# Varying a nanobody against a RidA family protein

The target is a RidA family protein from Enterobacteriaceae.

Target sequence: MTREVLPAPLPDPAQPFSWITRGAGLLFTGHGPVRADGTLETGSSEKQIALTLSNLRDTLQAAGSNCDRVLQMTVWLCRVEDVPLLDRLYRQFFSAPWPNRATVIVERLVADGMNIEIAATALAGEQ

Starting nanobody, numbered sequentially along its chain: EVQLVESGGGLVQAGGSLRLSCAASGFTVSSANMTWYRQAPGKEREWVAAIYWNGRTYYADSVKGRFTISRDNSKNTVYLQMNSLKPEDTAVYYCNVFAEDPDGLYANYWGQGTQVTVSS

Predicted complex (target, then binder):
């Protein structure tokens, strides 16, 4: 089984990673609040969460999948007070029956001002 | 306020064509990711096609090669050209955007939908 890199509707990362890979019938993808031009959104947590969820959905759709095919995700937040906000926006993209999810509060993410990151595993789309 | 209004649905014979329109207000379509969904009776809403901020387009496998999404930025309108229609394309078609409203709050916005019926 060979790792396949799929295109995503975002500029290529400046750092050494892929937005989305496929293998064994699964998609593996990770997202932060990256704007359409490749720069980081560091404004309000609402903007960052909305953008990160949008990037996840758009990347899954571009790969022939969708949010309903997500099996598992991890959400990293820098602020516990953002959990209710995450859940409100999350319901705009997901519905019951819910994917598996872990939500973790961390001291800091890799970029200054970054308040959220999401990693997800989804079923690959039909070819 | 953000509003989406679909039009162009109707009754068509299999193999025929229709063009759907989604007129948008309250935001600029060229700065957004615009999506078409459809929902047949008794089924869940199904993603169909998207046109993203950068002009890239994506399609569900069931419609690739038959449907084309496009936009006219001067009219703030998105289109779905549907060719070689099949009875299984029968559904209410919805336009969607996830966008910030004028009050700064993010939400998914949906149009009222337009019915497409494909007879055999």
């Amino acid at each position: 089984m060979t790792r396949e890199v799929l295109p995503a509707p975002l500029p290529d990362p400046a750092q050494p990673f892929s937005w989305i890979t496929r293998g064994a019938g699964l998609l593996f993808t990770g997202h932060g609040p990256v704007r359409a031009d490749g720069t980081l959104e560091t404004g309000s947590s609402e903007k960052q969460i909305a953008l990160t969820l949008s990037n996840l959905r758009d990347t899954l759709q571009a790969a022939g999948s969708n949010c309903d095919r997500v099996l598992q995700m991890t959400v990293w937040l820098c602020r516990v007070e953002d959990v209710p906000l995450l859940d409100r926006l999350y319901r705009q993209f997901f519905s019951a029956p819910w994917p598996n999810r872990a939500t973790v509060i961390v001291e800091r993410l890799v970029a200054d001002g970054m308040n959220i990151e999401i990693a997800a595993t989804a079923l690959a789309g039909e070819q | 306020e953000v509003q989406l209004v679909e039009s162009g649905g109707g009754l068509v014979q299999a193999g025929g064509s229709l063009r759907l329109s989604c007129a948008a207000s309250g935001f600029t379509v060229s700065s957004a990711n615009m999506t078409w969904y459809r929902q047949a009776p008794g089924k869940e809403r199904e993603w169909v096609a998207a046109i993203y901020w950068n002009g890239r387009t994506y399609y569900a496998d069931s419609v690739k090669g038959r449907f084309t999404i496009s936009r006219d930025n001067s009219k703030n309108t998105v289109y779905l050209q549907m060719n070689s229609l099949k009875p299984e394309d029968t559904a209410v078609y919805y336009c969607n955007v996830f966008a910030e409203d004028p009050d700064g709050l993010y939400a998914n916005y949906w149009g009222q939908g337009t019915q497409v019926t494909v007879s055999s």

Every structure and binding outcome here is computed, and none comes from measurement.

## Tyr52Phe, Trp53Phe and Ala107Val

In what direction, if any, do these substitutions move predicted binding?

Prediction: upward, and this variant becomes the incumbent, the best design so far.

In the binder's CDR2, Phe52 keeps tyrosine's contact with target Pro9 and Asp58, but without a hydroxyl it loses the hydrogen bond to the Asp58 backbone. The smaller Phe53 still rests against target Ala36, and Val107 in CDR3 only grazes target Gln92, as alanine did.

Elsewhere, the binder's framework gains contacts, Trp47 with target Asn66 and Asp61 with target Glu126, while binder Asn108 loses its hydrogen bond to target Arg57. Phenyl rings plausibly suit the nonpolar proline and alanine, but no single substitution can take the credit.

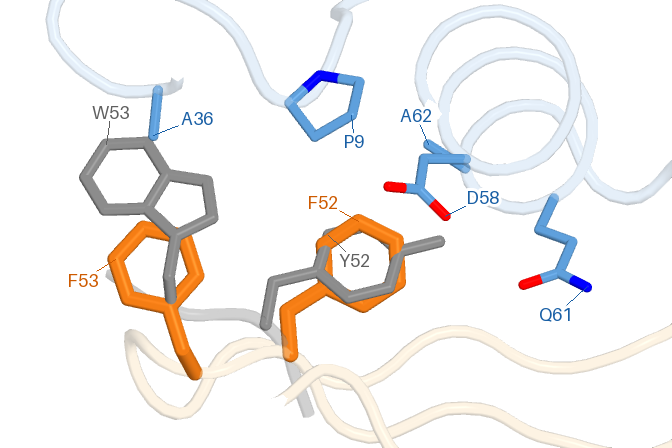
Tyr52Phe and Trp53Phe near target Pro9, Ala36 and Asp58, with old side chains gray, new ones orange and target residues blue. Throughout, dashed lines are the polar contacts of just the one model drawn; the description keeps to bonds found in a majority of the models.

## Phe52Ala and Tyr106Val

Claim: this variant and the incumbent are predicted to bind about equally. True or false?

Prediction: false; the variant binds far worse.

It has no reliable placement on the target, so only the old contacts can guide us. Binder Tyr106, in CDR3, lies against target Glu46, Lys47 and Ala50 on a helix, and its backbone hydrogen-bonds to Glu46. Valine could keep that backbone bond but covers less surface, while alanine at 52 removes the ring beside target Pro9. Either loss could matter.

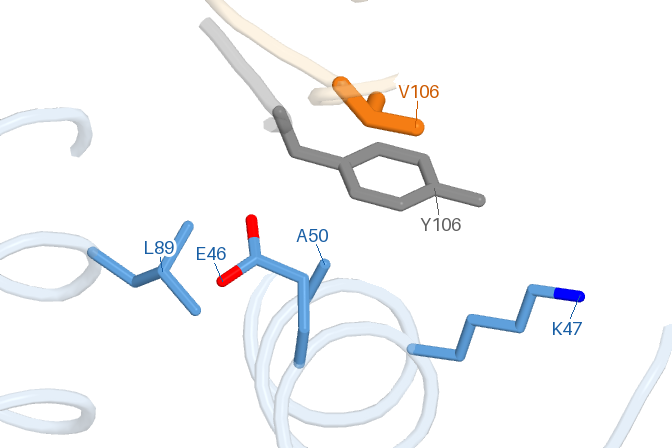
Tyr106Val, overlaid on the incumbent's pose, near target Glu46, Lys47 and Ala50.

## Phe52Tyr, Phe98Leu and Asn108Asp

Is predicted binding preserved in this variant?

Prediction: no, it is greatly reduced.

No dependable pose emerges. The starting design tolerated Tyr52, so suspicion falls more on the CDR3 changes. Binder Phe98 nestles against target Ala50, Gln92 and Phe93, a largely nonpolar patch that leucine may fill less well. Binder Asn108 exchanges hydrogen bonds with target Gln92, including its backbone, and aspartate's charged side chain cannot donate one.

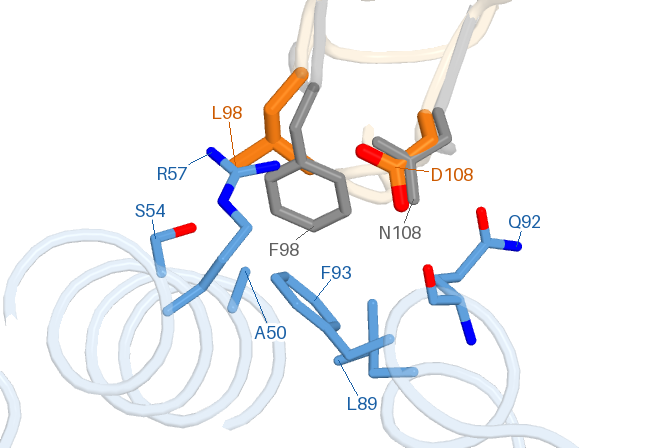
Phe98Leu and Asn108Asp, overlaid on the incumbent's pose, near target Ala50, Arg57, Gln92 and Phe93.

## Thr35Asn and Tyr59Phe

How does this pair look for predicted binding?

Prediction: poor; binding deteriorates sharply.

The variant finds no convincing position on the target. Yet binder Thr35 in CDR1 only brushes target Gln61, and Tyr59 in CDR2 only brushes target Gly64. Such faint contacts do not explain the size of the drop.

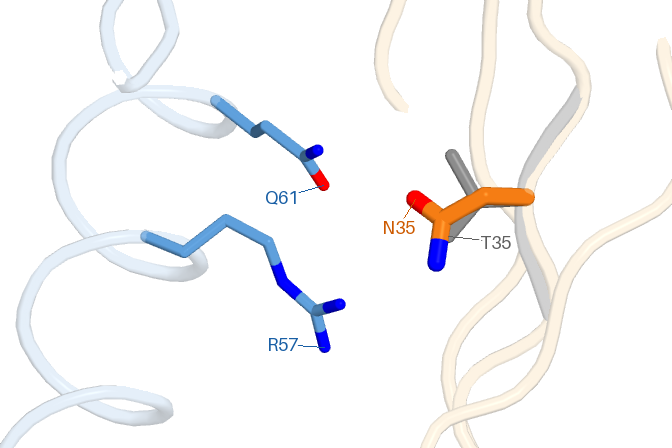
Thr35Asn, overlaid on the incumbent's pose, near target Arg57 and Gln61.

## Ala50Thr, Gly104Asn and Tyr106Trp

Is this variant expected to outperform the incumbent at binding?

Prediction: no, it underperforms by a wide margin.

Its placement is uncertain. All three substitutions add bulk: binder Ala50 sits at the fringe of target Gln61, Gly104 at the fringe of target Glu46, and Tyr106 directly against the helix carrying Glu46 and Lys47. Tryptophan may fit that surface poorly, or losing glycine may restrict the shape of CDR3.

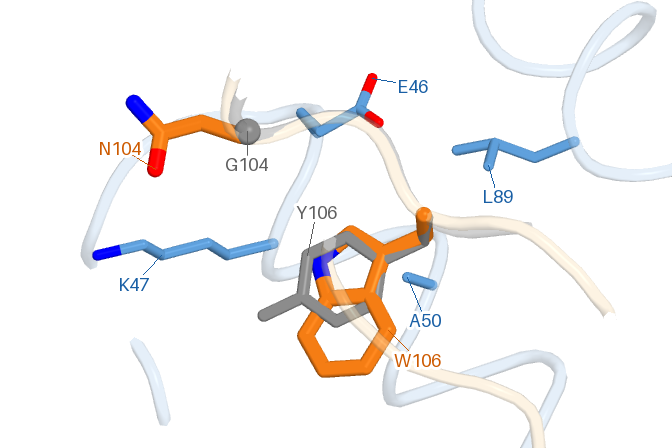
Tyr106Trp and Gly104Asn near target Glu46, Lys47 and Ala50.

## Phe52Ile, Phe53Ser and Tyr106Phe

Which way, if at all, does predicted binding move with these substitutions?

Prediction: steeply downward.

No trustworthy complex results. The binder loses both CDR2 rings that meet target Pro9, Asp58 and Ala36, and serine offers little nonpolar surface in return. Position 106 loses only a hydroxyl, but the accompanying changes hide whether that matters.

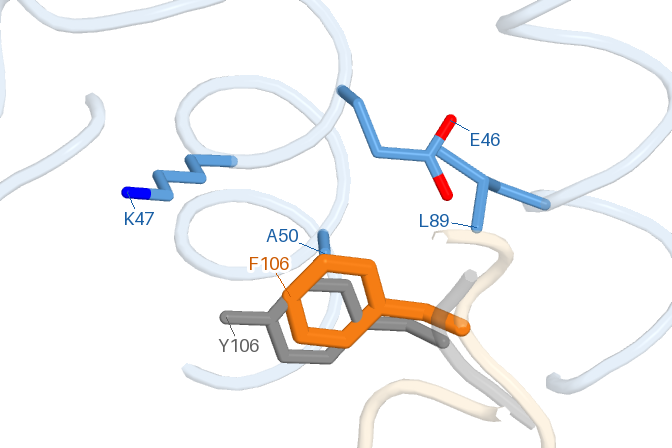
Tyr106Phe near target Glu46, Lys47 and Ala50.

## Phe52Lys, Leu105Tyr and Asn108Gln

Claim: this variant matches the incumbent in predicted binding. True or false?

Prediction: false; it binds much worse.

Lysine at binder position 52 could in principle pair with target Asp58, but it gives up the flat face against Pro9, and no credible pose appears. Glutamine lengthens binder residue 108, possibly misaligning its hydrogen bonding to target Gln92. Tyrosine also enlarges CDR3 residue 105, where leucine only skimmed target Glu46 and Arg88.

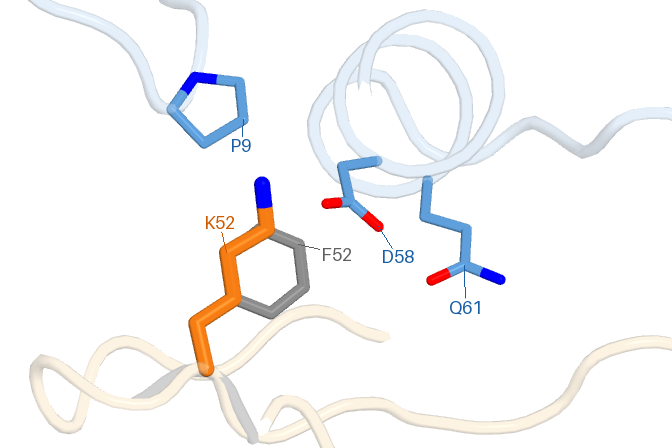
Phe52Lys, overlaid on the incumbent's pose, near target Pro9, Asp58 and Gln61.

## Phe52Ile and Val107Leu

Does predicted binding survive this pair?

Prediction: no, it falls a long way.

The binding arrangement is left unresolved. Both substitutions keep nonpolar character, so shape is the likelier issue. Branched isoleucine may not reproduce the fit of binder Phe52 against target Pro9 and Asp58. Binder Val107 has only marginal contact with target Gln92, though the larger leucine could contribute too.

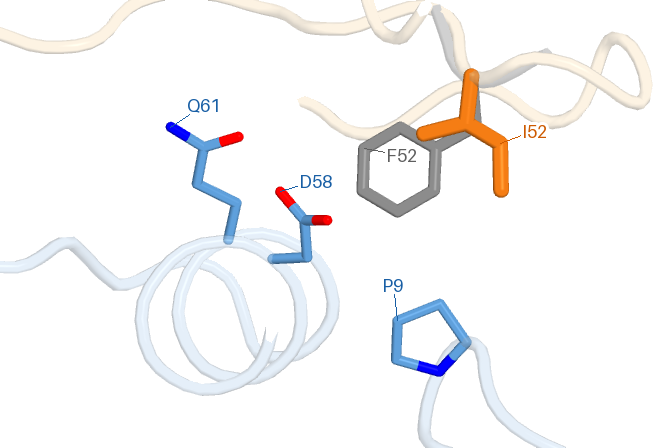
Phe52Ile, overlaid on the incumbent's pose, near target Pro9, Asp58 and Gln61.

## Tyr58Asp, Asn96Pro and Tyr106Asp

What is the outlook for predicted binding here?

Prediction: poor; binding is far weaker.

The variant cannot be placed with confidence. Binder Tyr58 in CDR2 leans on target Gln61 and Ala62, and Tyr106 covers target Glu46, Lys47 and Ala50. Aspartates shrink both contact surfaces, and one would put negative charge near Glu46. Proline at binder position 96, which hardly reaches target Arg57, may also distort the base of CDR3.

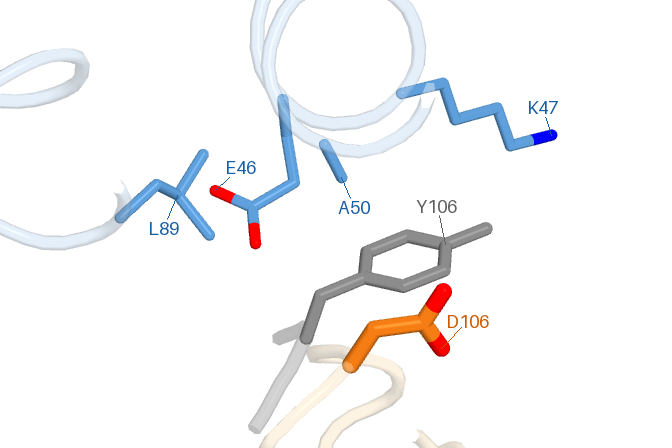
Tyr106Asp, overlaid on the incumbent's pose, near target Glu46, Lys47 and Ala50.

## Phe52Leu and Val107His

Does this variant beat the incumbent at predicted binding?

Prediction: no, it falls far short.

It settles into no clear pose. Leucine at binder position 52 stays nonpolar but may cover target Pro9 and Asp58 less fully than a ring. Histidine brings a larger, polar group to binder position 107, at the edge of target Gln92. Their effects cannot be separated.

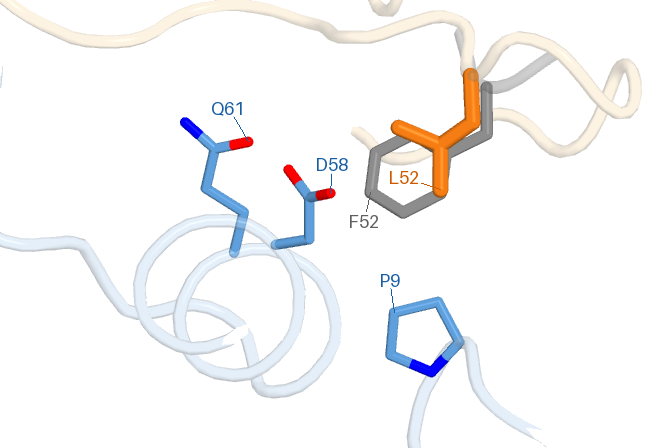
Phe52Leu near target Pro9, Asp58 and Gln61.

## Thr35Ser and Tyr59Ser

In what direction, if any, do these serines move predicted binding?

Prediction: strongly upward, making this variant the new incumbent.

Binder Ser35 brushes target Gln61 just as threonine did. Binder Ser59 has no lasting target contact, where tyrosine grazed Gly64. These contacts do not explain the gain. Smaller side chains may let neighboring residues settle better, but neither serine is tested alone.

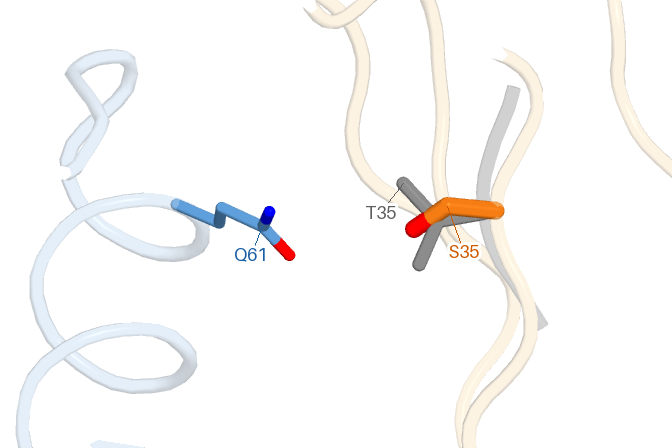
Thr35Ser beside target Gln61.

## Asn33Tyr, Leu105Phe and Tyr106His

Claim: this variant and the new incumbent have about equal predicted binding. True or false?

Prediction: false; the variant is far worse.

The model offers no reliable complex. In the incumbent, binder Asn33 in CDR1 hydrogen-bonds to target Asp58, a spacing that the much longer tyrosine is unlikely to keep. Binder Leu105 now rests against target Glu46, and the Tyr106 backbone bonds to both Glu46 and Gln92. Changing both CDR3 side chains could unseat this stretch.

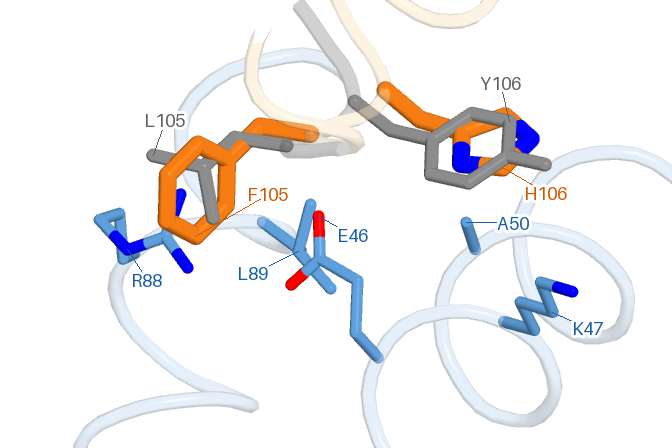
Tyr106His and Leu105Phe near target Glu46, Lys47, Ala50 and Arg88.

## Ser35Thr and Phe98Trp

Is predicted binding maintained with this pair?

Prediction: no, it is heavily reduced.

No well-supported pose remains. Threonine returns to binder position 35, beside target Gln61, which may undo some of the earlier gain. Designs with Thr35 could still dock, however, so tryptophan is the stronger suspect. Its double ring may be too large for the site formed by target Ala50, Gln92 and Phe93.

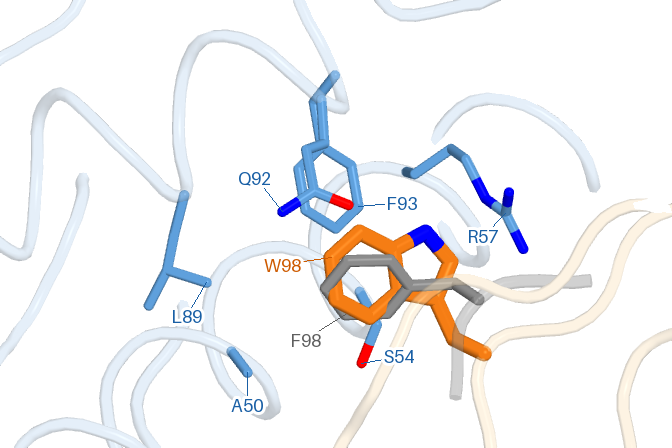
Phe98Trp near target Ala50, Gln92 and Phe93.

## Phe52Tyr, Ser59Tyr and Asn108Asp

How do these three look for predicted binding?

Prediction: poor; binding declines steeply.

The binder docks in a shifted pose. Its Tyr52 still meets target Pro9 and Asp58, and Tyr59 makes no steady contact. Binder Asp108 forms a salt bridge with target Arg57 in place of asparagine's hydrogen bonds to Gln92.

Binder Tyr37 gains a hydrogen bond to target Gln61, and Phe53 reaches target Pro11. However, binder Asn33, Trp47 and Tyr58 lose their respective contacts with target Asp58, Asn66 and Gln61, and binder Glu44 approaches the like-charged target Asp68. The new salt bridge apparently cannot offset the wider rearrangement.

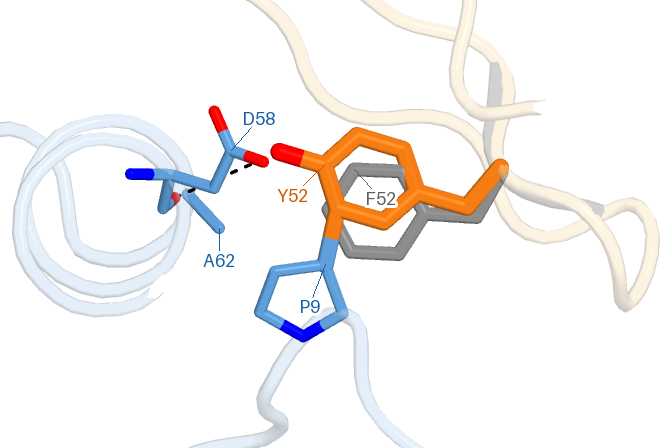
Phe52Tyr near target Pro9, Asp58 and Ala62, with the incumbent overlaid on the new pose.

## Phe52Leu, Tyr58Met and Leu105Ile

Is this variant predicted to outperform the incumbent?

Prediction: no, it underperforms.

The pose shifts. Binder Leu52 keeps target Pro9 but loses Asp58, while Met58 leaves target Gln61 and lies along Pro7, Ala8, Pro9 and Ala62. Binder Ile105 retains the contact with target Glu46.

Binder Asn33 switches its hydrogen bond from target Asp58 to the Pro9 backbone, Trp47 trades target Asn66 for Ala62, and Tyr37 bonds to target Gln61. Binder Phe98 loses target Gln92. The flexible nonpolar replacements seem to favor the target's proline-rich loop at the expense of helix contacts.

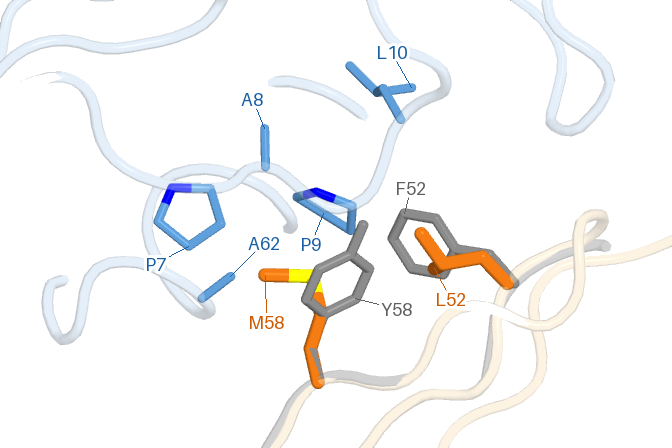
Tyr58Met and Phe52Leu near target Pro7, Ala8, Pro9 and Ala62, with the incumbent overlaid on the new pose.

## Phe52Gln and Phe98Tyr

Where, if anywhere, does this pair move predicted binding?

Prediction: far downward.

The variant lacks a dependable pose. Both binder sites become more polar: glutamine replaces the ring against target Pro9 and Asp58, and tyrosine adds a hydroxyl near target Ala50 and Phe93. Burying polar groups without partners is costly, which could account for trouble at either site.

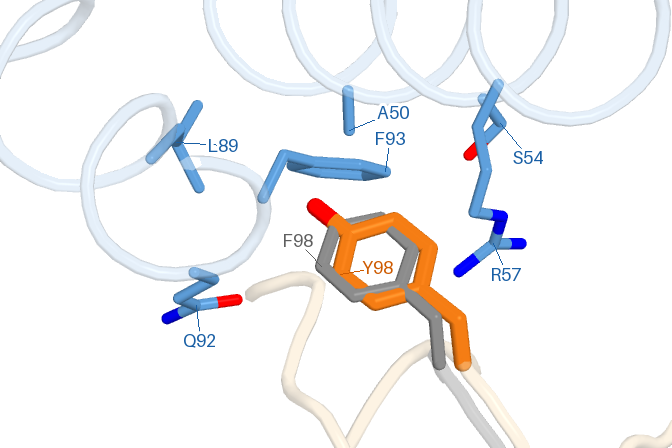
Phe98Tyr near target Ala50, Gln92 and Phe93.

## The resulting design

The best design carries Thr35Ser, Tyr52Phe, Trp53Phe, Tyr59Ser and Ala107Val. It is predicted to bind far better than the start, with a confidently modelled interface.

Final sequence: EVQLVESGGGLVQAGGSLRLSCAASGFTVSSANMSWYRQAPGKEREWVAAIFFNGRTYSADSVKGRFTISRDNSKNTVYLQMNSLKPEDTAVYYCNVFAEDPDGLYVNYWGQGTQVTVSS

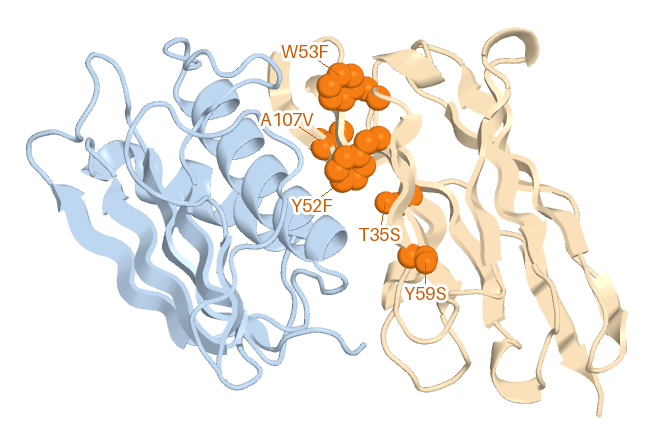
The final complex, with the target pale blue, the binder pale orange and side chains that differ from the start as orange spheres.

## What this target wants from a binder

The predictions favor aromatic side chains at the main contacts. In CDR2, Phe52 meets target Pro9 and Asp58, Phe53 meets Ala36, and Tyr58 meets Gln61 and Ala62. In CDR3, Phe98 sits against target Ala50, Gln92 and Phe93, while Tyr106 covers Glu46, Lys47 and Ala50, flanked by nonpolar Leu105 and Val107.

They also favor short, neutral hydrogen-bonding residues: binder Asn33 for target Asp58, and Asn108 for target Gln92. Serines at binder positions 35 and 59 are favored as a pair despite little direct contact. From the framework, Trp47 adds contact with target Gln61 and Asn66, and Asp61 with target Gly125 and Glu126.

The predictions discourage removing the ring at binder position 52, replacing Phe98 or Tyr106 even with other aromatics, and trading the hydrogen bonds of Asn108 for a salt bridge. Every variant changes several residues, so these preferences are inferred from combinations.